# Mutating a helical minibinder against a bacterial SRPBCC family protein

The starting design is a 69-residue minibinder whose three helices lie against a bacterial SRPBCC family protein. Every structure and outcome here is a prediction, and none rests on a binding measurement.

Target sequence: MDNSISLRYQSELSASRQQIWQWITSVEGISKEISPYFRMTAPKNIRSINDLQPEAGKKLFRSYIFLFGFLPIDYSDMTLVKLEPEQGFIENSPMGSMKNWQHIRSIIPSHTTNKLLLVDELTFEPHFAKPLVVWFIKKVFKHRHSVLQKHLNIS

Starting design: HYEEYFEMFSFLAHSNDPETQKLFSEFARLIILYFDSDDSGDKEKKKFLRRELRKVFRKMEKLYARLKQ

Co-folded model of the target and the binder:
């Protein structure tokens, strides 16, 4: 518990709350955010997390994780402990590579502009290779926010 | 089936075997280089590093099979 790493990333976005929510809950949006560093599998017939009618704390599905899209290195039992439409979600997903993984994604008002902030808060503890995993997660989440700004700041 | 790859990484990461430590270190180095090649947009370097990553991954699979015996 005391060995967990906590990270925070945020982006100011000009898209509407509904557009941001649609993106961050969509399989396509999430896939674009993590590409090309990860590919995560999803059930064939879903386009959105909402299509699975998530119940708090219950596994939605097991996702297999491919490093750079081609190396099978991990899995995640995708689990939402909170889902508040257009406001955010809390993911606590058991994973092969992590002792714990929590991801909080929130859409909140900016204090300095009329725009919205998309905030990612991560808490995790790798089983091994901690410096490499922490370095990689930092790179990926910086990249995810670059992708978000590219797609959700276009007028 | 894909869960076996996680077992492989965990086993190899905790091995004191010098060959295993060398492969794991090479894998980590190639991951970092691949990340950097994507940032630079160097398509030929990225293609080369993808092949090297596959080679090391296959070597780890073979080593795991031997050491698990």
């Amino acid at each position: 518990m005391d060995n967990s790493i906590s990270l925070r990333y945020q982006s100011e976005l000009s898209a509407s709350r509904q557009q941001i929510w649609q993106w961050i809950t969509s399989v396509e949006g999430i896939s674009k955010e993590i590409s090309p560093y990860f590919r995560m599998t999803a059930p064939k017939n879903i386009r959105s997390i909402n299509d699975l009618q998530p119940e708090a704390g219950k596994k939605l599905f097991r996702s297999y994780i491919f490093l750079f899209g081609f190396l099978p290195i991990d899995y995640s039992d995708m689990t939402l402990v909170k889902l508040e439409p257009e406001q955010g979600f809390i993911e606590n997903s058991p994973m092969g590579s992590m002792k714990n993984w929590q991801h909080i994604r929130s859409i909140i008002p900016s204090h300095t502009t009329n725009k919205l902030l998309l905030v990612d808060e991560l808490t995790f503890e790798p089983h091994f290779a901690k410096p490499l995993v922490v370095w990689f997660i930092k790179k990926v989440f910086k990249h995810r926010h670059s992708v978000l700004q590219k797609h959700l700041n276009i007028s | 089936h894909y869960e076996e790859y996680f077992e492989m990484f965990s086993f190899l990461a905790h091995s004191n075997d010098p060959e295993t430590q060398k492969l794991f270190s090479e894998f980590a180095r190639l991951i970092i280089l691949y990340f950097d090649s994507d940032d630079s947009g160097d398509k030929e370097k990225k293609k080369f590093l993808r092949r090297e990553l596959r080679k090391v991954f296959r070597k780890m699979e073979k080593l795991y099979a031997r050491l698990k015996q």

Binder helix 1 runs along the target's strands and the loops bearing Gly96, Ser97 and Phe128. Helix 2 meets the target's Leu67, Phe68 and a helix carrying Trp135 and Phe136, while helix 3 covers the target's Phe70, Leu71 and Pro72. The interface is mostly hydrophobic, with a salt bridge from binder Glu3 to target Arg62.

Each round mutates the best design so far, called the template, and is compared with it. Mutations are always in the binder.

## Round 1: Arg50Phe

Q: Arg50, in helix 3, rests against the target's Phe70. What does Arg50Phe do?

A: It is predicted to impair binding severely, and the variant cannot be placed reliably on the target. Arginine may suit this spot because it offers Phe70 a flexible stem while its charged tip stays in water.

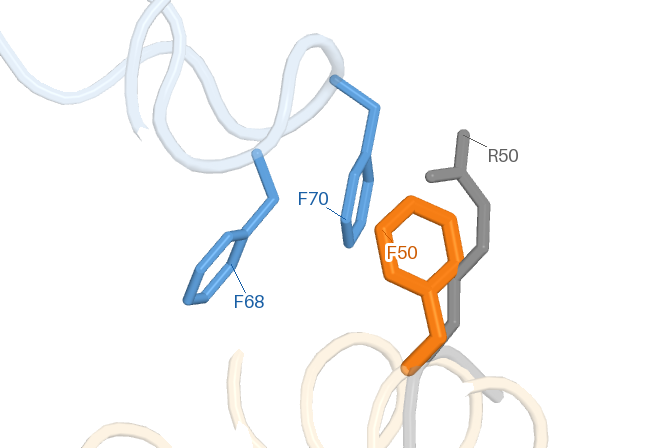
Arg50Phe beside target Phe68 and Phe70, with the old side chain gray, the new one orange and target residues blue, as in all close-ups. Here and below, any dashes link polar atoms that lie close in one sampled model; the text counts only contacts that most of the models share.

## Round 2: Phe27Tyr and Leu53Arg

Q: Phe27 in helix 2 touches target Leu71, and Leu53 in helix 3 touches Phe68, Phe70 and Leu71. How do Phe27Tyr and Leu53Arg fare together?

A: The pair ranks far lower, with no trustworthy binding arrangement. Both mutations bring polar groups to a hydrophobic patch, a plausible cost, though their effects cannot be separated.

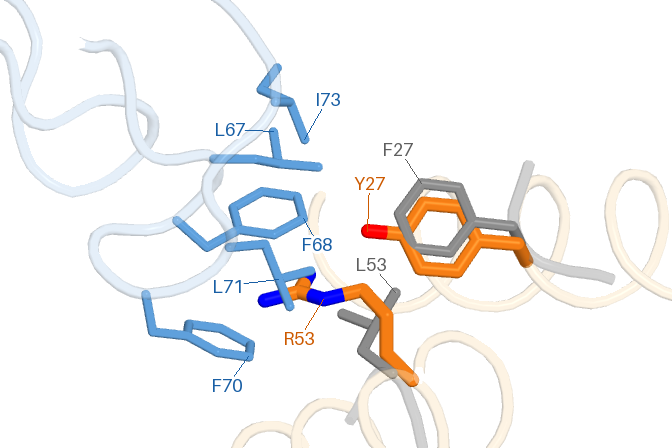
Leu53Arg and Phe27Tyr, laid onto the earlier design's pose, near target Phe68, Phe70 and Leu71.

## Round 3: Phe9Leu

Q: Phe9, in helix 1, contacts the target's Ile73 and Phe128. What follows from Phe9Leu?

A: Predicted binding is stronger, and this variant becomes the template. Leucine keeps Ile73 but loses steady contact with Phe128, so the contacts alone do not explain the gain.

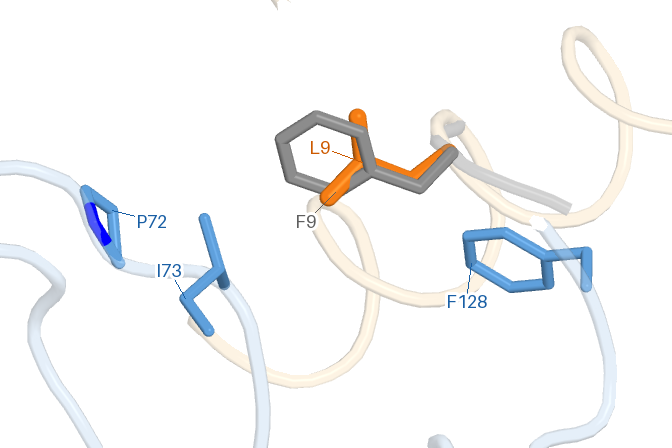
Phe9Leu with target Pro72, Ile73 and Phe128.

## Round 4: Glu3Arg

Q: Glu3, in helix 1, forms a salt bridge with target Arg62, hydrogen bonds to Tyr64, and leans on Tyr64 and Tyr75. What does Glu3Arg change?

A: The modelled interface deteriorates. Arg3 loses these interactions and only grazes Arg62. The likely cause is that a complementary charge has become a repulsive one.

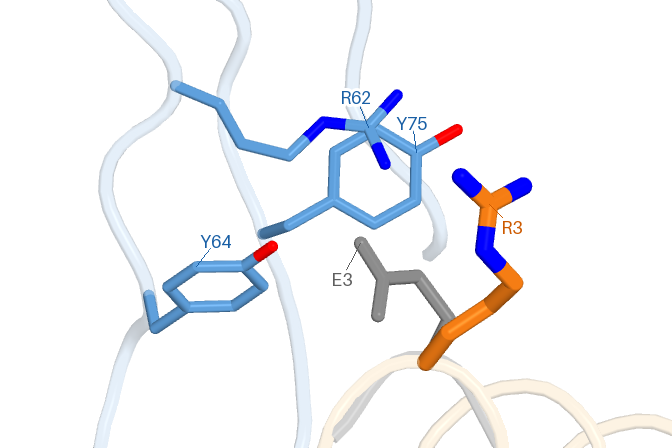
Glu3Arg with target Arg62, Tyr64 and Tyr75.

## Round 5: His14Asn

Q: In the template, His14 of helix 1 lies against target Phe128. Does His14Asn matter?

A: Predicted binding is essentially unchanged, so the template stays. Asn14 has no lasting target contact, and binder Tyr34 loses touch with target Phe70. Both lost contacts appear dispensable.

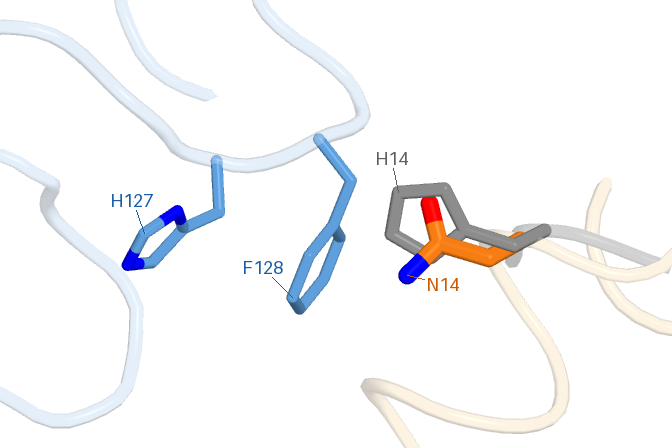
His14Asn near target His127 and Phe128.

## Round 6: Tyr2Phe and Phe35Leu

Q: Tyr2 in helix 1 touches target Tyr64, Phe66 and Pro72, while Phe35 in helix 2 touches Tyr37, Trp135, Phe136 and Lys139. What comes of Tyr2Phe with Phe35Leu?

A: The pair ranks level with the template and is not kept. Phe2 retains the same partners, Leu35 trades Lys139 for Phe68, and binder Glu3 loses its packing against Tyr64. Hydrophobic coverage survives, which may explain the tolerance.

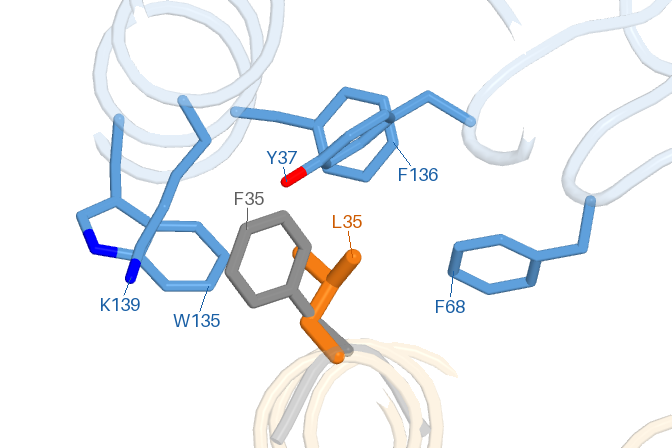
Phe35Leu among target Tyr37, Phe68, Trp135, Phe136 and Lys139.

## Round 7: Tyr34Met

Q: Tyr34, in helix 2, contacts the target's Phe68 and Phe70. How does Tyr34Met compare?

A: The ranking hardly moves, and the template stands. Met34 touches only Phe68, while binder Leu9 picks up target Phe128 and binder Phe35 picks up Phe68. An aromatic ring seems optional here.

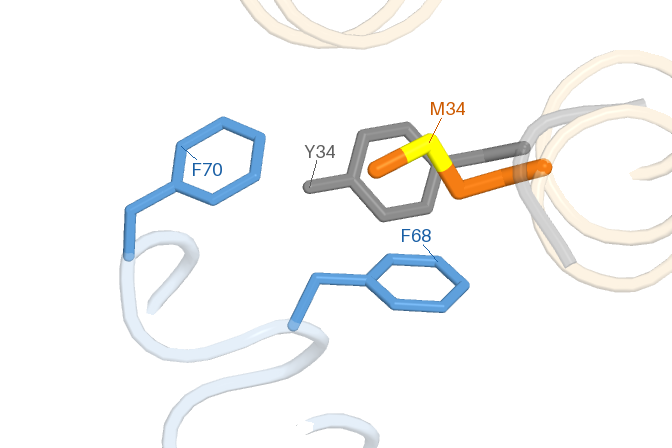
Tyr34Met with target Phe68 and Phe70.

## Round 8: Phe35Met and Phe57Val

Q: Phe35 meets target Tyr37, Trp135, Phe136 and Lys139, and Phe57 in helix 3 covers Leu71 and Pro72. What happens with Phe35Met and Phe57Val?

A: Predicted binding is much weaker. Met35 keeps its partners and adds Phe68, but Val57 loses Pro72 and scarcely reaches Leu71. Binder Glu3 also loses packing against Tyr64. Valine's short reach is the likelier culprit, although neither mutation is tested alone.

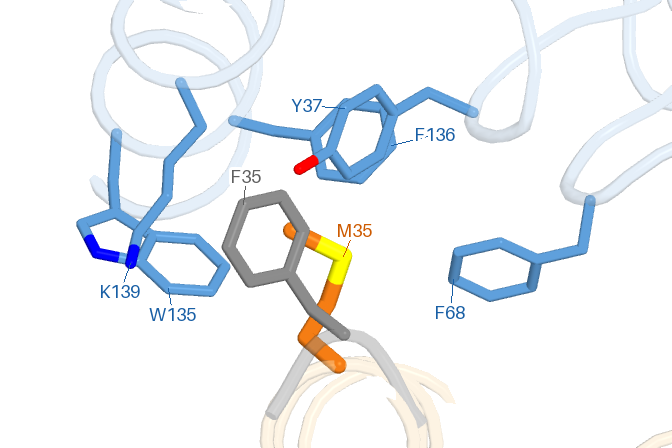
Phe35Met among target Tyr37, Phe68, Trp135, Phe136 and Lys139.

## Round 9: Phe57Tyr

Q: Phe57 lies over the target's Leu71 and Pro72. What is the effect of Phe57Tyr?

A: The modelled interface is about as good as before, and Phe57 stays. Tyrosine keeps both partners and hydrogen bonds to the backbone of Pro72, while binder Tyr34 loses Phe70. The new bond may merely repay the cost of taking a hydroxyl out of water.

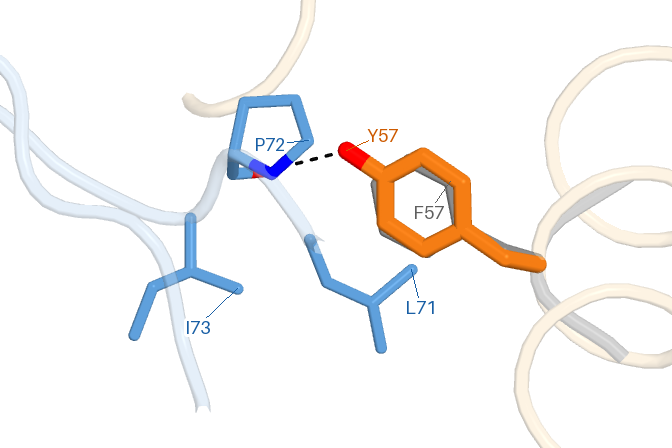
Phe57Tyr with target Leu71, Pro72 and Ile73.

## Round 10: Leu53Ile

Q: Leu53 sits against target Phe68, Phe70 and Leu71. What does its isomer do, in Leu53Ile?

A: The modelled interface deteriorates sharply. Ile53 misses Leu71, binder Phe57 loses Pro72, and binder Tyr34 loses Phe70. Branching next to the backbone probably disturbs the fit across this patch, so shape seems to matter as well as hydrophobicity.

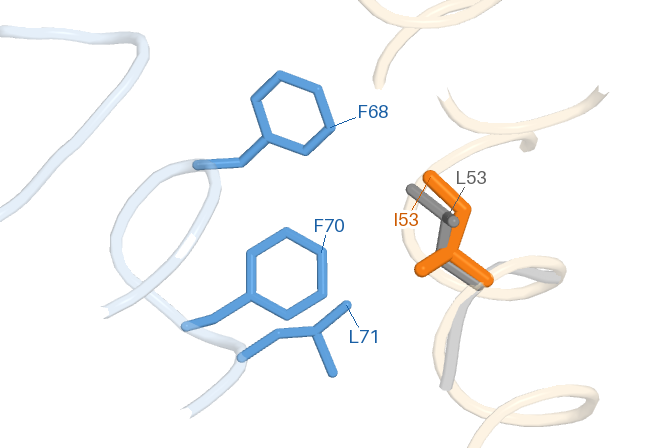
Leu53Ile with target Phe68, Phe70 and Leu71.

## Round 11: Phe6Met

Q: Phe6, in helix 1, touches target Gly96, Ser97 and Phe128. Where does Phe6Met rank?

A: It ranks lower. Met6 keeps those partners and adds Asp74, and binder Leu9 and Ser10 gain contact with Phe128. However, binder Glu3 loses its hydrogen bond and packing with Tyr64, which may outweigh the additions.

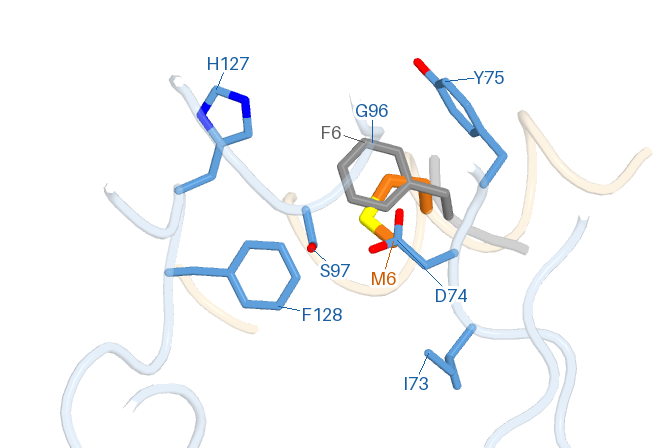
Phe6Met near target Asp74, Gly96, Ser97 and Phe128.

## Round 12: Ile31Phe and Ile32Ser

Q: In helix 2, Ile31 contacts target Leu67, Phe68 and Phe136, and Ile32 contacts Leu132 and Trp135. What do Ile31Phe and Ile32Ser produce?

A: Together they are predicted to impair binding greatly. Phe31 extends its contacts to Leu132 and Trp135, whereas Ser32 makes no stable contact. Crowding by the ring, lost hydrophobic cover at position 32, or both could be responsible.

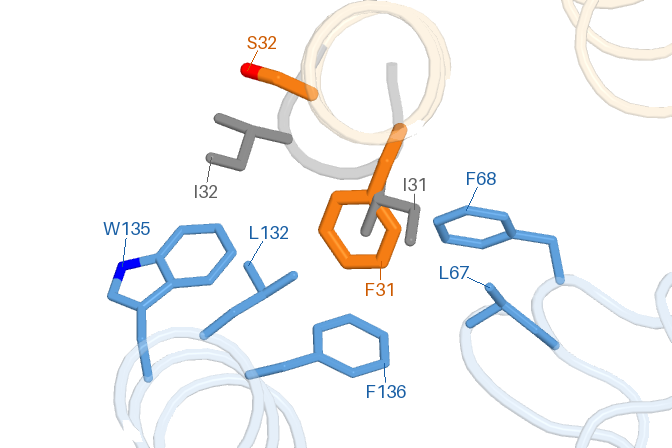
Ile31Phe and Ile32Ser with target Leu67, Phe68, Leu132, Trp135 and Phe136.

## Round 13: Phe57Asp

Q: The ring of Phe57 spans target Leu71 and Pro72. How does Phe57Asp fare?

A: Far weaker binding is predicted. Asp57 touches only Leu71, and binder Tyr34 loses Phe70. New contacts from binder Tyr5, Ala28 and Asp38 to target Ile73, Leu132 and Tyr37, respectively, do not compensate. A short, charged side chain probably covers this nonpolar surface poorly.

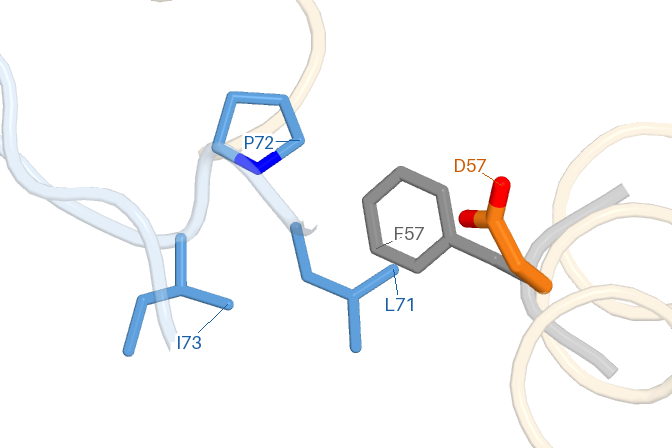
Phe57Asp with target Leu71, Pro72 and Ile73.

## Round 14: Ser10Lys and Phe35Val

Q: Ser10 in helix 1 just brushes target Phe128, and Phe35 contacts Tyr37, Trp135, Phe136 and Lys139. What results from Ser10Lys with Phe35Val?

A: The modelled interface improves, and both mutations enter the template. Lys10 lies against Phe128, and Val35 keeps the old partners and adds Phe68. Binder Asp39 gains a salt bridge with target Lys139, while binder Tyr34 loses Phe70. Lysine's long stem may cover Phe128, and the compact valine may let helix 2 settle closer, but neither can be credited alone.

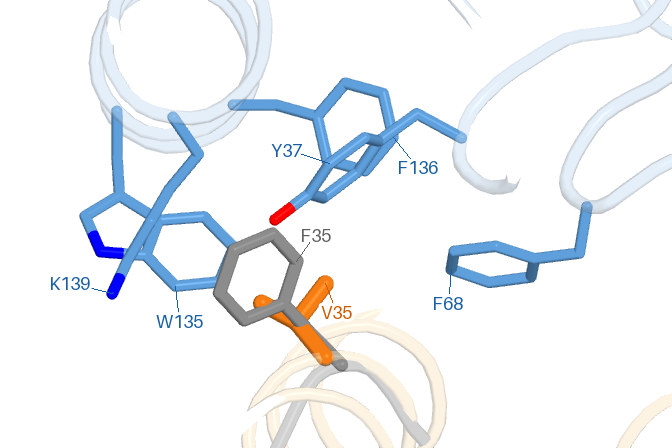
Phe35Val among target Tyr37, Phe68, Trp135, Phe136 and Lys139.

## Round 15: Phe6Pro

Q: Phe6 still meets target Gly96, Ser97 and Phe128. What does Phe6Pro do?

A: It is predicted to improve binding and is carried into the template. Pro6 gives up Phe128 but touches Asp74, Tyr75, Gly96 and Ser97. Binder Tyr5 gains Ile73, and binder His14 hydrogen bonds to the backbone of target His127. Proline is often tolerated near the start of a helix, and its compact ring may let helix 1 sit closer to the strand.

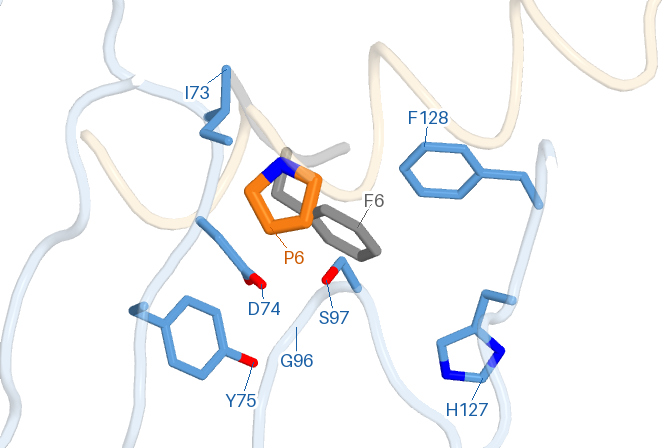
Phe6Pro near target Asp74, Tyr75, Gly96 and Ser97.

## Round 16: Leu9Ile

Q: Leu9 now touches both Ile73 and Phe128 of the target. What about Leu9Ile?

A: Predicted binding holds steady, and leucine stays. Ile9 keeps both partners, though binder Pro6 loses Ser97. This site seems much less sensitive to branching than position 53.

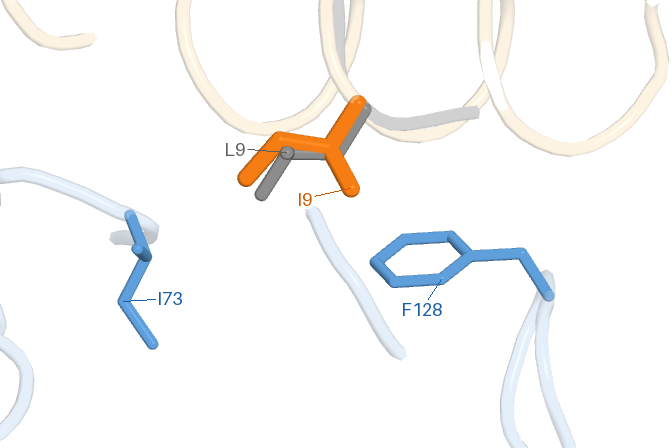
Leu9Ile with target Ile73 and Phe128.

## Round 17: Pro6Lys

Q: Pro6 sits among target Asp74, Tyr75, Gly96 and Ser97. How does Pro6Lys turn out?

A: The variant ranks far lower. Lys6 touches only Gly96 and forms no salt bridge with Asp74. As with methionine here, binder Glu3 loses its hydrogen bond and packing with Tyr64, suggesting that long, flexible side chains unsettle this end of helix 1.

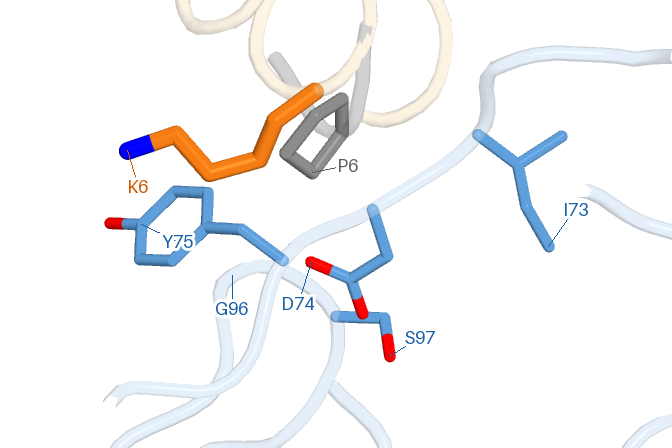
Pro6Lys near target Asp74, Tyr75, Gly96 and Ser97.

## Round 18: Leu9Phe and Asp38Glu

Q: Leu9 contacts target Ile73 and Phe128, and Asp38 in helix 2 skims Pro36. What do Leu9Phe and Asp38Glu bring?

A: There is no clear change in rank, and neither is kept. Phe9 has the same partners, Glu38 settles against Pro36, and binder Tyr34 regains Phe70. Leucine's earlier advantage may depend on its surroundings, or Glu38 may offset its loss.

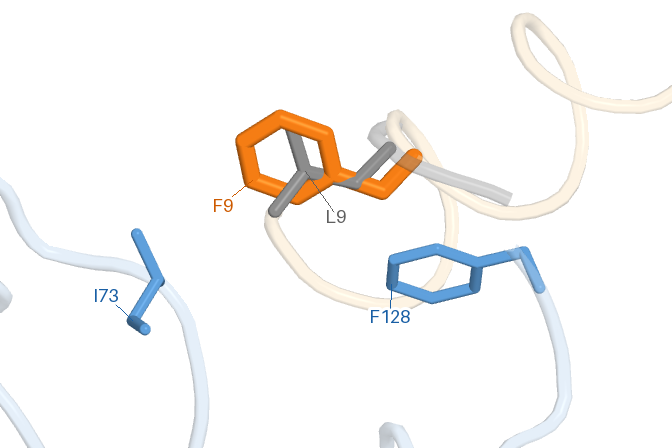
Leu9Phe with target Ile73 and Phe128.

## Round 19: Ala28Ile

Q: Ala28, in helix 2, has only glancing contact with target Leu132. What does Ala28Ile do?

A: Predicted binding stays about the same, so the template is retained. Ile28 and binder Ile31 both now contact Leu132, and binder Tyr34 regains Phe70. Extra hydrophobic contact seems to add little here.

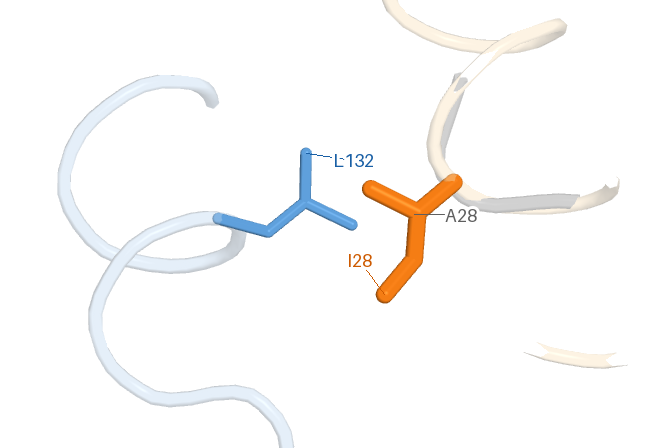
Ala28Ile beside target Leu132.

## The resulting design

The best design is the template from round 15, carrying Phe6Pro, Phe9Leu, Ser10Lys and Phe35Val. It ranks far higher than the start, and its interface is predicted with confidence.

Final design: HYEEYPEMLKFLAHSNDPETQKLFSEFARLIILYVDSDDSGDKEKKKFLRRELRKVFRKMEKLYARLKQ

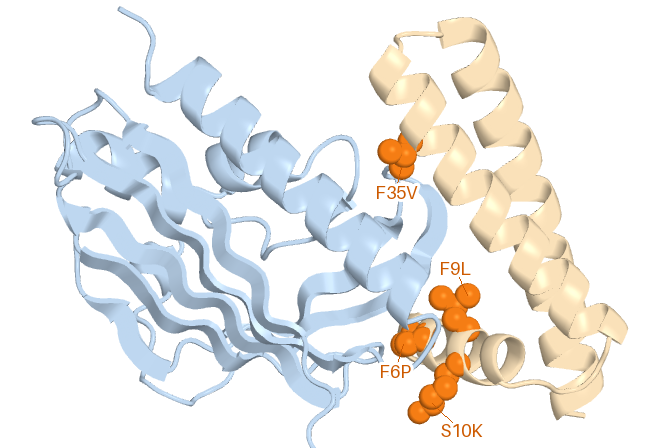
The final complex, with the target pale blue, the binder pale orange and side chains that differ from the start as orange spheres.

## What this target wants from a binder

The predictions favor close hydrophobic cover of the target's Phe68, Phe70, Leu71 and Pro72. On binder helix 3, that means leucine at 53, phenylalanine or tyrosine at 57, and arginine over phenylalanine at 50.

On helix 1, they favor glutamate at 3, facing target Arg62 and Tyr64, proline at 6, and a hydrophobic residue such as leucine at 9. Lysine at 10 is favored jointly with valine at 35, which faces the target's aromatic cluster and comes with a salt bridge from binder Asp39 to target Lys139. Binder Phe27, Ile31 and Ile32 look worth keeping, although each is changed only in a pair. Positions 14, 28 and 34 tolerate the substitutions tried.

The predictions disfavor a positive charge at 3, long flexible side chains at 6, isoleucine at 53, and short or charged residues at 57. Added contacts alone are no guide: several variants gain them and still rank level or lower.